# Designing a minibinder against an alphaproteobacterial glyoxalase

The target is a glyoxalase from Alphaproteobacteria: MNNRQDDRKGHVIGFGGVFFKSQRAADLAQWYKQILGVPVSDNGVALFRRSDNQEFSNNEITVWAPFDHDTTYFNPSESNFMINYLVDDLNILLERIKQKGVLPVQPIEITKDGKFAWIMDPEGNKIELWQPLRAEDEE

The starting minibinder is: GSSELYKRYMYLVARILSILYLERNPDPDEVTVEELADYLKSQLSQFGLEEFYDDAVDFAADFLRRANQ

In silico complex, binder last:
């Protein structure tokens, strides 16, 4: 009898949520709703449901990585974290937020693998916006 | 087409690994395409992401070209 059944349980299996401190949590949540389209409800919480984005749900990989304290990848943020958000159309998002005075804090990176942009939220947290290459509509 | 969708997420893994590799290297300007590609292949094997192997050299070349600008 293989006793691996005990080894298969009691482990971390993925993300359940991301929670972070804010000086003005209601104002910050409203900014994310208005600027980035985060689906913030009246209680200040947003839910991202995998069933809401069929094009990106198959074979999704989420990356978790601590960076050394002296990393420059989060600059100019002084926060100990940076969140990467999936974006369905980065060009449309960036044009919309430009009209609201929000501009990237470093050059946009366009590669064969997707598009990346970085902005700051009102509390100085750096946001990484990532559009993977989209599948074409395949009806 | 579905293998191309899957590779999108593998590229994010490769990108983060490459950033960490350069940040931890005492001489990042001397990292070669071959060195980074070999590192990526080694790490991606541990994740079971061997589908990226054929792309590793092209990815590393593109990544290092952008990092040197």
């Amino acid at each position: 009898m293989n006793n691996r059944q005990d080894d298969r349980k009691g482990h971390v299996i993925g993300f359940g949520g991301v929670f972070f401190k804010s000086q003005r949590a209601a104002d910050l949540a409203q900014w994310y709703k208005q600027i980035l389209g985060v689906p913030v409800s009246d209680n200040g919480v947003a839910l991202f449901r995998r069933s809401d984005n069929q094009e990106f749900s198959n074979n999704e990989i989420t990356v978790w990585a601590p960076f050394d304290h002296d990393t420059t990848y989060f600059n100019p943020s002084e926060s100990n974290f940076m969140i990467n958000y999936l974006v369905d159309d980065l060009n449309i998002l960036l044009e919309r937020i430009k009209q609201k005075g929000v501009l990237p804090v470093q050059p946009i990176e366009i590669t064969k693998d997707g598009k990346f942009a970085w902005i700051m939220d009102p509390e100085g947290n750096k946001i990484e916006l990532w559009q993977p290459l989209r599948a074409e509509d395949e009806e | 087409g579905s293998s191309e969708l899957y590779k999108r997420y593998m590229y994010l893994v490769a990108r983060i690994l490459s950033i960490l590799y350069l940040e931890r290297n005492p001489d990042p300007d001397e990292v070669t395409v071959e060195e980074l590609a070999d590192y990526l292949k080694s790490q991606l094997s541990q994740f079971g992401l061997e589908e990226f192997y054929d792309d590793a050299v092209d990815f590393a070349a593109d990544f290092l070209r952008r990092a040197n600008q």

All structures and binding effects here are computed and would need experiments to confirm them.

1. Arg8Phe/Arg15Asp replaces two arginines on the binder's first helix. Arg8 rests against target Pro132 and Leu133, while Arg15 touches Phe116 and Trp118, hydrogen-bonds to Tyr73 and forms a salt bridge with Glu109. Predicted affinity falls sharply, and the binder cannot be placed reliably. Aspartate may repel Glu109, though either mutation could be responsible.

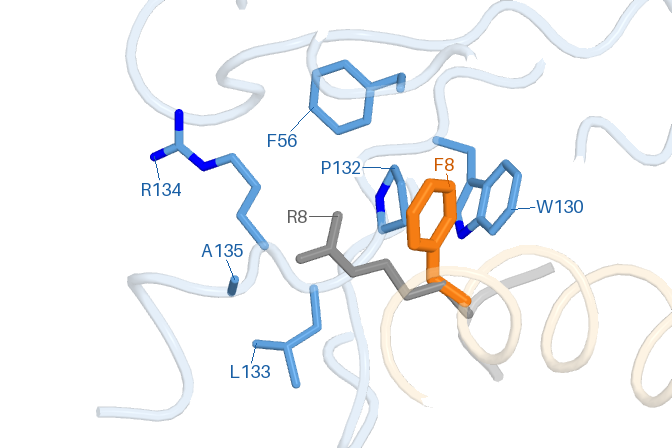
Arg8Phe near target Pro132 and Leu133, with the old side chain gray, the new one orange and target residues blue. Only one of the repeated predictions is pictured each time, with dashes for its possible hydrogen bonds; the discussion ignores those that don't recur across predictions.

2. Tyr11His alters a first-helix ring that leans on target Asp113. The predicted binding call is essentially no change. Histidine keeps that contact and adds Phe116, apparently a fair substitute, but the starting design remains the incumbent.

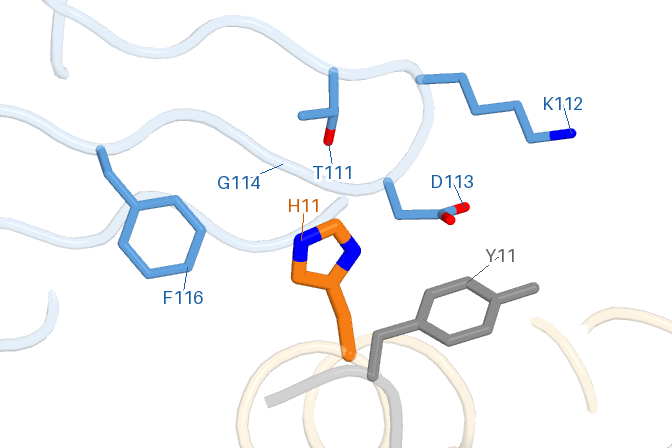
Tyr11His beside target Asp113 and Phe116.

3. Arg8Gln/Tyr9Lys changes the arginine by target Pro132 and Leu133, plus a tyrosine that touches Glu60, Ile61 and Trp130 and hydrogen-bonds to the Phe56 backbone. This design is a weaker predicted binder, with no dependable docked position. Lysine may be a poor replacement for a ring on that largely hydrophobic patch.

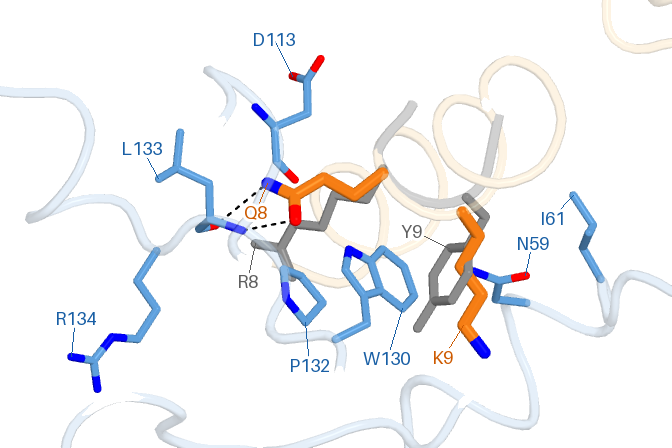
Arg8Gln/Tyr9Lys with target Ile61, Trp130, Pro132 and Leu133.

4. Glu4Phe swaps a residue near the start of the first helix that makes no lasting target contact. Computed affinity stands above the incumbent's, so Phe4 is carried forward. The phenylalanine finds no consistent partner in this model either, and binder Tyr6 loses touch with target Asn59. The contacts do not explain the gain.

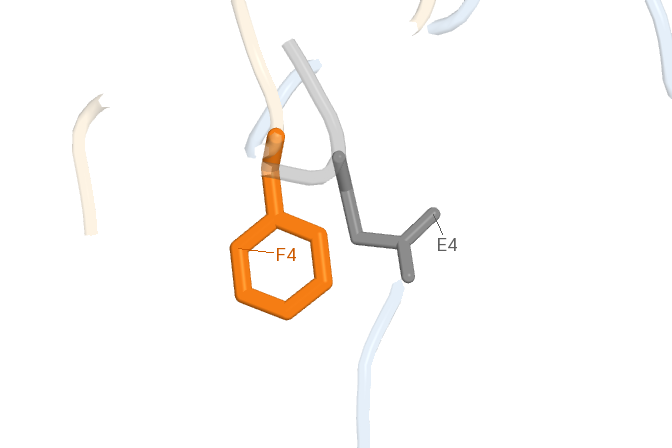
Glu4Phe, with no target residue close enough to draw.

5. Tyr11Arg/Leu12Phe changes the tyrosine on target Asp113 and a leucine nestled against Val63, Phe116 and Trp130. The predicted binding verdict is steady, and the incumbent stays. Arg11 forms a salt bridge with Asp113 and touches Lys112, while Phe12 extends to Asn84. The chemistry looks suitable, yet the extra contacts bring no clear benefit.

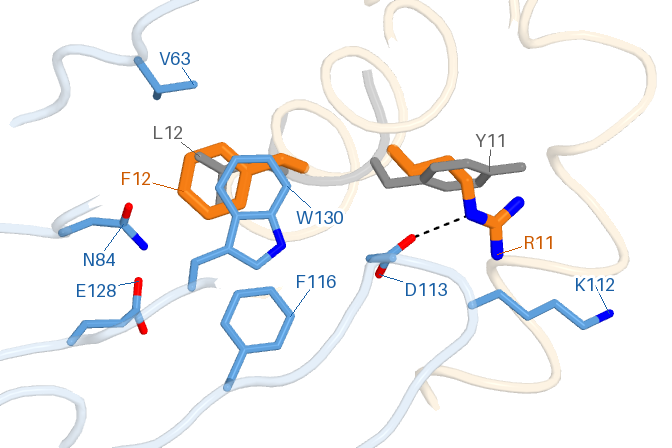
Tyr11Arg/Leu12Phe among target Val63, Asn84, Asp113, Phe116 and Trp130.

6. Glu23Pro/Phe59Leu replaces a first-helix glutamate hydrogen-bonded to target Thr71 and a third-helix ring lying against Asp113. Predicted affinity drops steeply, and the model settles on no reliable complex. Proline cannot make that hydrogen bond and may distort the helix, although the smaller residue at 59 could also contribute.

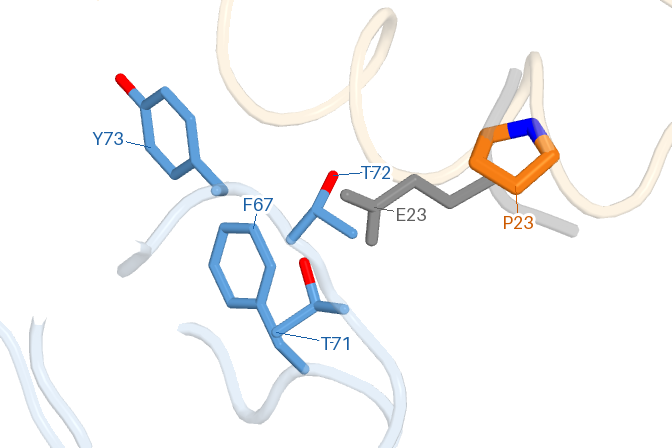
Glu23Pro near target Thr71, Thr72 and Tyr73.

7. Ser45Asp puts a charge on the second helix, where the serine has no regular contact with the target. Computed binding comes out about the same, and the mutation is not kept. Aspartate also stays clear of the interface, which probably explains the indifference.

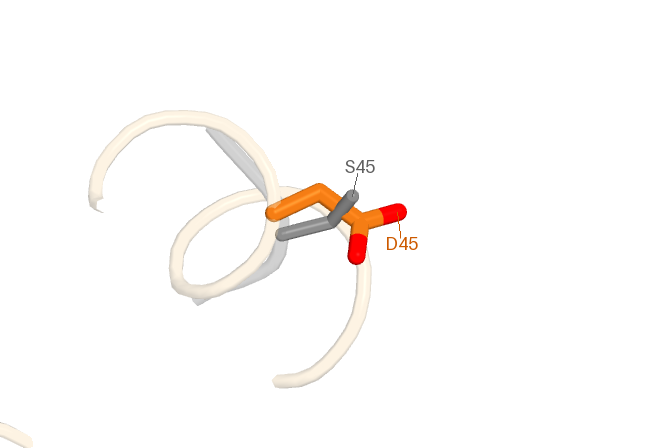
Ser45Asp, with no target residue within drawing range.

8. Arg8Gln/Leu20Gln alters two first-helix contacts. In the incumbent, Arg8 hydrogen-bonds to the backbone of target Glu55 and Leu133 and touches Phe56 and Pro132, while Leu20 sits on Phe67. The design is predicted to bind about equally well and is set aside. Gln8 retains the Leu133 bond, and Gln20 stays on Phe67 while bonding to the Pro66 backbone. Gains and losses may cancel.

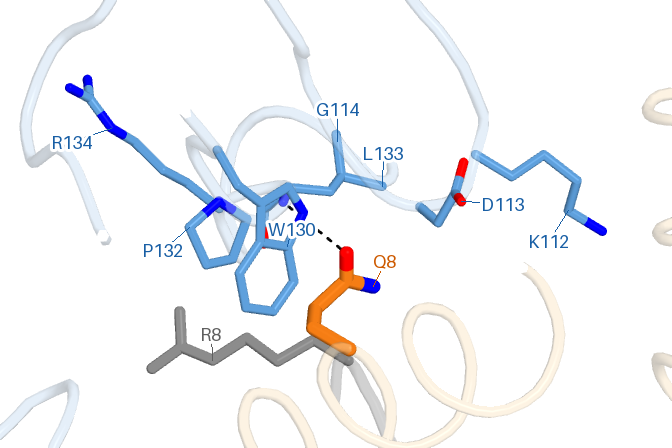
Arg8Gln beside target Pro132 and Leu133.

9. Tyr9Gln removes the ring lying on target Ile61 and Trp130. Predicted affinity ends up below the incumbent's. Glutamine still reaches both, touches Glu60 and hydrogen-bonds to the Ile61 backbone. The likely lesson is that a new hydrogen bond cannot replace broad aromatic packing here.

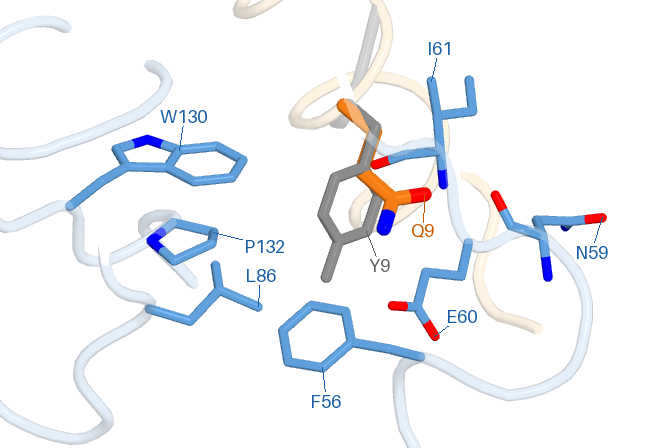
Tyr9Gln with target Glu60, Ile61 and Trp130.

10. Arg8Gln/Val13Ala replaces the arginine bonded to the backbone of target Glu55 and Leu133, and trims a valine that only grazes Ile61 and Val63. The computed binding verdict is an improvement, making this the incumbent. Gln8 hydrogen-bonds to the backbone of both Lys112 and Leu133, Ala13 just brushes Val63, and binder Leu5 and Tyr6 gain contact with target Pro132 and Asn59. The helix may seat better, but neither mutation is tested alone.

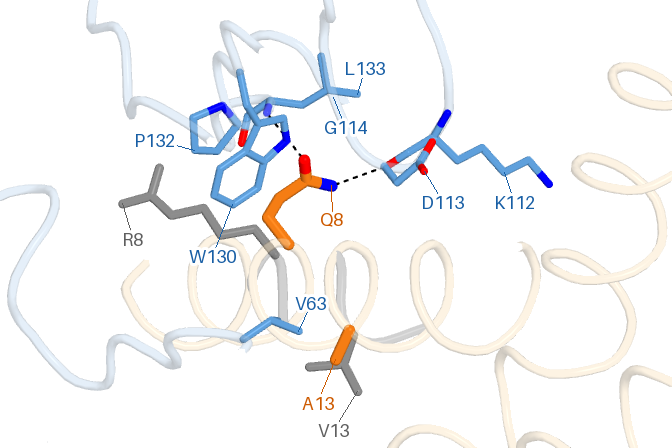
Arg8Gln/Val13Ala with target Val63, Lys112, Pro132 and Leu133.

11. Gln8Leu/Leu12Ala changes the glutamine bridging target Lys112 and Leu133 and the leucine against Val63, Phe116 and Trp130. Modelled affinity falls a long way. Leu8 remains near Pro132 and Leu133, but its side chain cannot hydrogen-bond, and Ala12 reaches only Trp130. Lost polar anchoring and an underfilled hydrophobic site probably both matter.

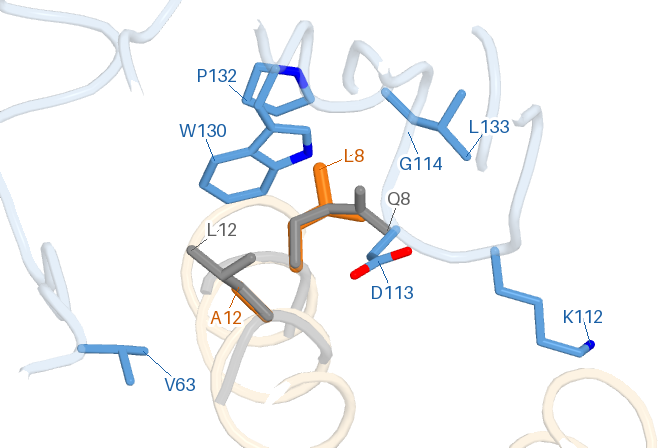
Gln8Leu/Leu12Ala with target Val63, Lys112, Trp130 and Leu133.

12. Gln8Leu/Leu20Tyr replaces the same bridging glutamine, along with the leucine on target Phe67. The predicted call is a large loss. Tyr20 adds contact with Ala65 and a bond to the Pro66 backbone, but position 8 again forfeits its hydrogen bonds, and binder Leu5 leaves target Pro132. Suspicion falls on Leu8, shared with the previous design, though it is never isolated.

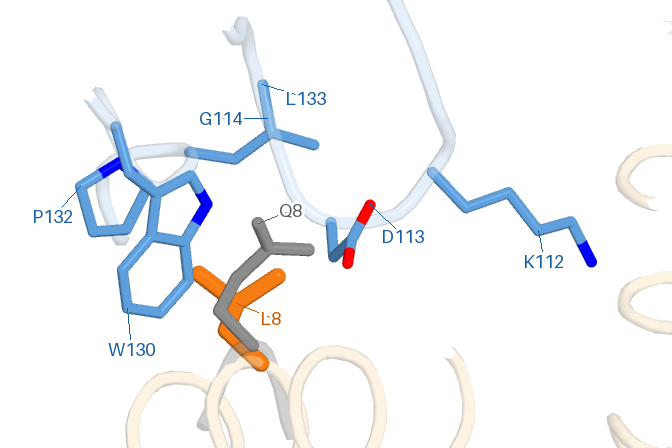
Gln8Leu between target Lys112 and Leu133.

13. Leu5Arg/Leu12Phe changes one leucine touching target Phe56 and Pro132 and another touching Val63, Phe116 and Trp130. This variant is expected to bind about as well as the incumbent, which stays. Arg5 trades Pro132 for a bond to the Glu55 backbone, and Phe12 again reaches Asn84. Both seem tolerated, unless opposing effects cancel.

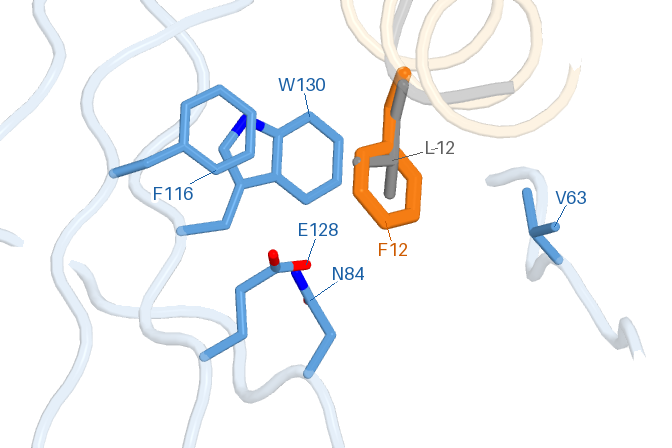
Leu12Phe among target Val63, Asn84, Phe116 and Trp130.

14. Tyr11Arg/Leu12Phe returns, now alongside Gln8 and Ala13. Beforehand, Tyr11 lies against target Lys112 and Asp113, and Leu12 against Val63, Phe116 and Trp130. Predicted affinity stands above the incumbent's, and both mutations are kept. Phe12 adds Asn84, while Arg11 pairs with Asp113 and hydrogen-bonds to the Lys112 backbone. That bond, not seen in design 5, may help, suggesting that the pair's value depends on its neighbors.

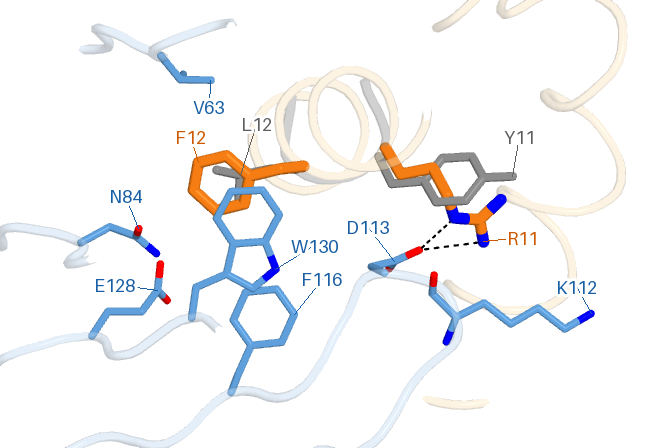
Tyr11Arg/Leu12Phe with target Asn84, Lys112, Asp113, Phe116 and Trp130.

15. Phe4Leu/Tyr9Gln removes two rings. Phe4 by now lies along target Leu133, Arg134, Ala135 and Glu138, and Tyr9 covers Glu60, Ile61 and Trp130. Computed binding is much worse. Leu4 loses Leu133, Gln9 again bonds to the Ile61 backbone, and binder Gln8 and Arg11 lose their hydrogen bonds to the target backbone. Tyr9Gln was unfavorable alone, and the smaller residue at 4 may compound it.

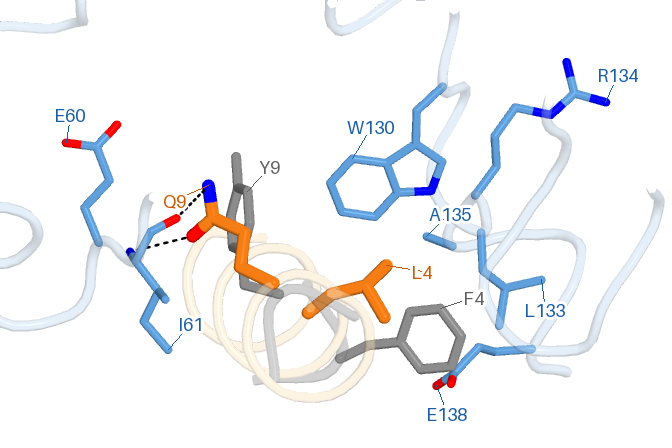
Phe4Leu/Tyr9Gln with target Ile61, Trp130, Leu133, Arg134 and Glu138.

16. Phe12Gln/Glu23Thr replaces the ring on target Val63, Asn84, Phe116 and Trp130 and the glutamate bonded to Thr71. Predicted affinity drops heavily. Gln12 keeps only Trp130, Thr23 makes no lasting contact, and binder Arg15 shifts from target Glu109 to Glu128 and Tyr73. A polar residue probably suits the hydrophobic site poorly, and threonine seems too short to reach Thr71.

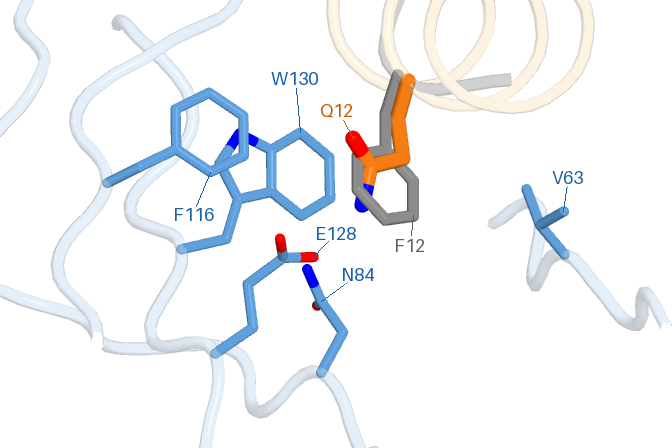
Phe12Gln among target Val63, Asn84, Phe116 and Trp130.

17. Arg15His changes the arginine that pairs with target Glu109 and rests on Phe116. The predicted call is a loss. Histidine keeps Phe116 but not the salt bridge. Shorter and mostly uncharged, it points to a need for both reach and positive charge here.

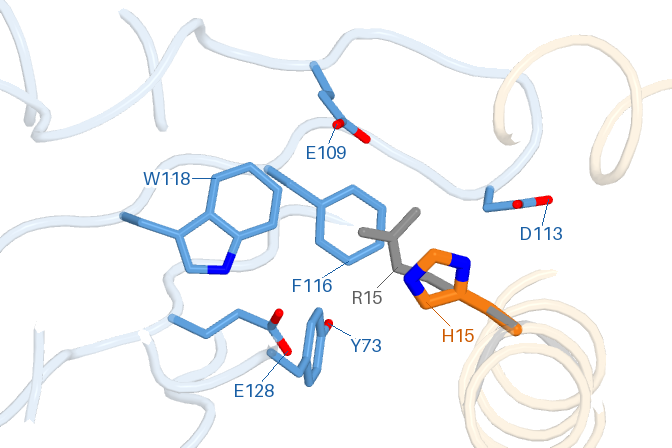
Arg15His near target Glu109 and Phe116.

Design 14 is the best overall and is predicted to bind far better than the start, with a confidently modelled interface. It carries Glu4Phe/Arg8Gln/Tyr11Arg/Leu12Phe/Val13Ala: GSSFLYKQYMRFAARILSILYLERNPDPDEVTVEELADYLKSQLSQFGLEEFYDDAVDFAADFLRRANQ

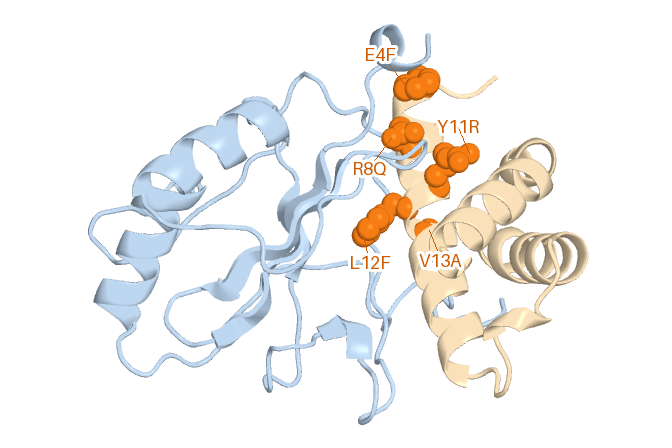
The final complex, with the target pale blue, the binder pale orange and side chains that differ from the start as orange spheres.

The predictions favor a binder whose first helix lays large hydrophobic side chains across the target: tyrosine at 9 on Ile61 and Trp130, and phenylalanine or leucine at 12 on Val63, Phe116 and Trp130. Phenylalanine is favored at 4, ending up beside target Leu133 and Arg134, and alanine is enough at 13. Binder Ile16, Ile19 and Leu20 extend the packing to target Phe67 and Tyr73, though 16 and 19 are never varied.

Around this patch, the models prefer polar side chains with reach: glutamine at 8 for the backbone of target Lys112 and Leu133, arginine at 11 for Asp113, arginine at 15 for Glu109 and glutamate at 23 for Thr71. They argue most directly against glutamine at 9 and histidine at 15. Paired mutations also warn against lysine at 9, aspartate at 15, hydrophobic residues at 8, small or polar ones at 12, and proline or threonine at 23.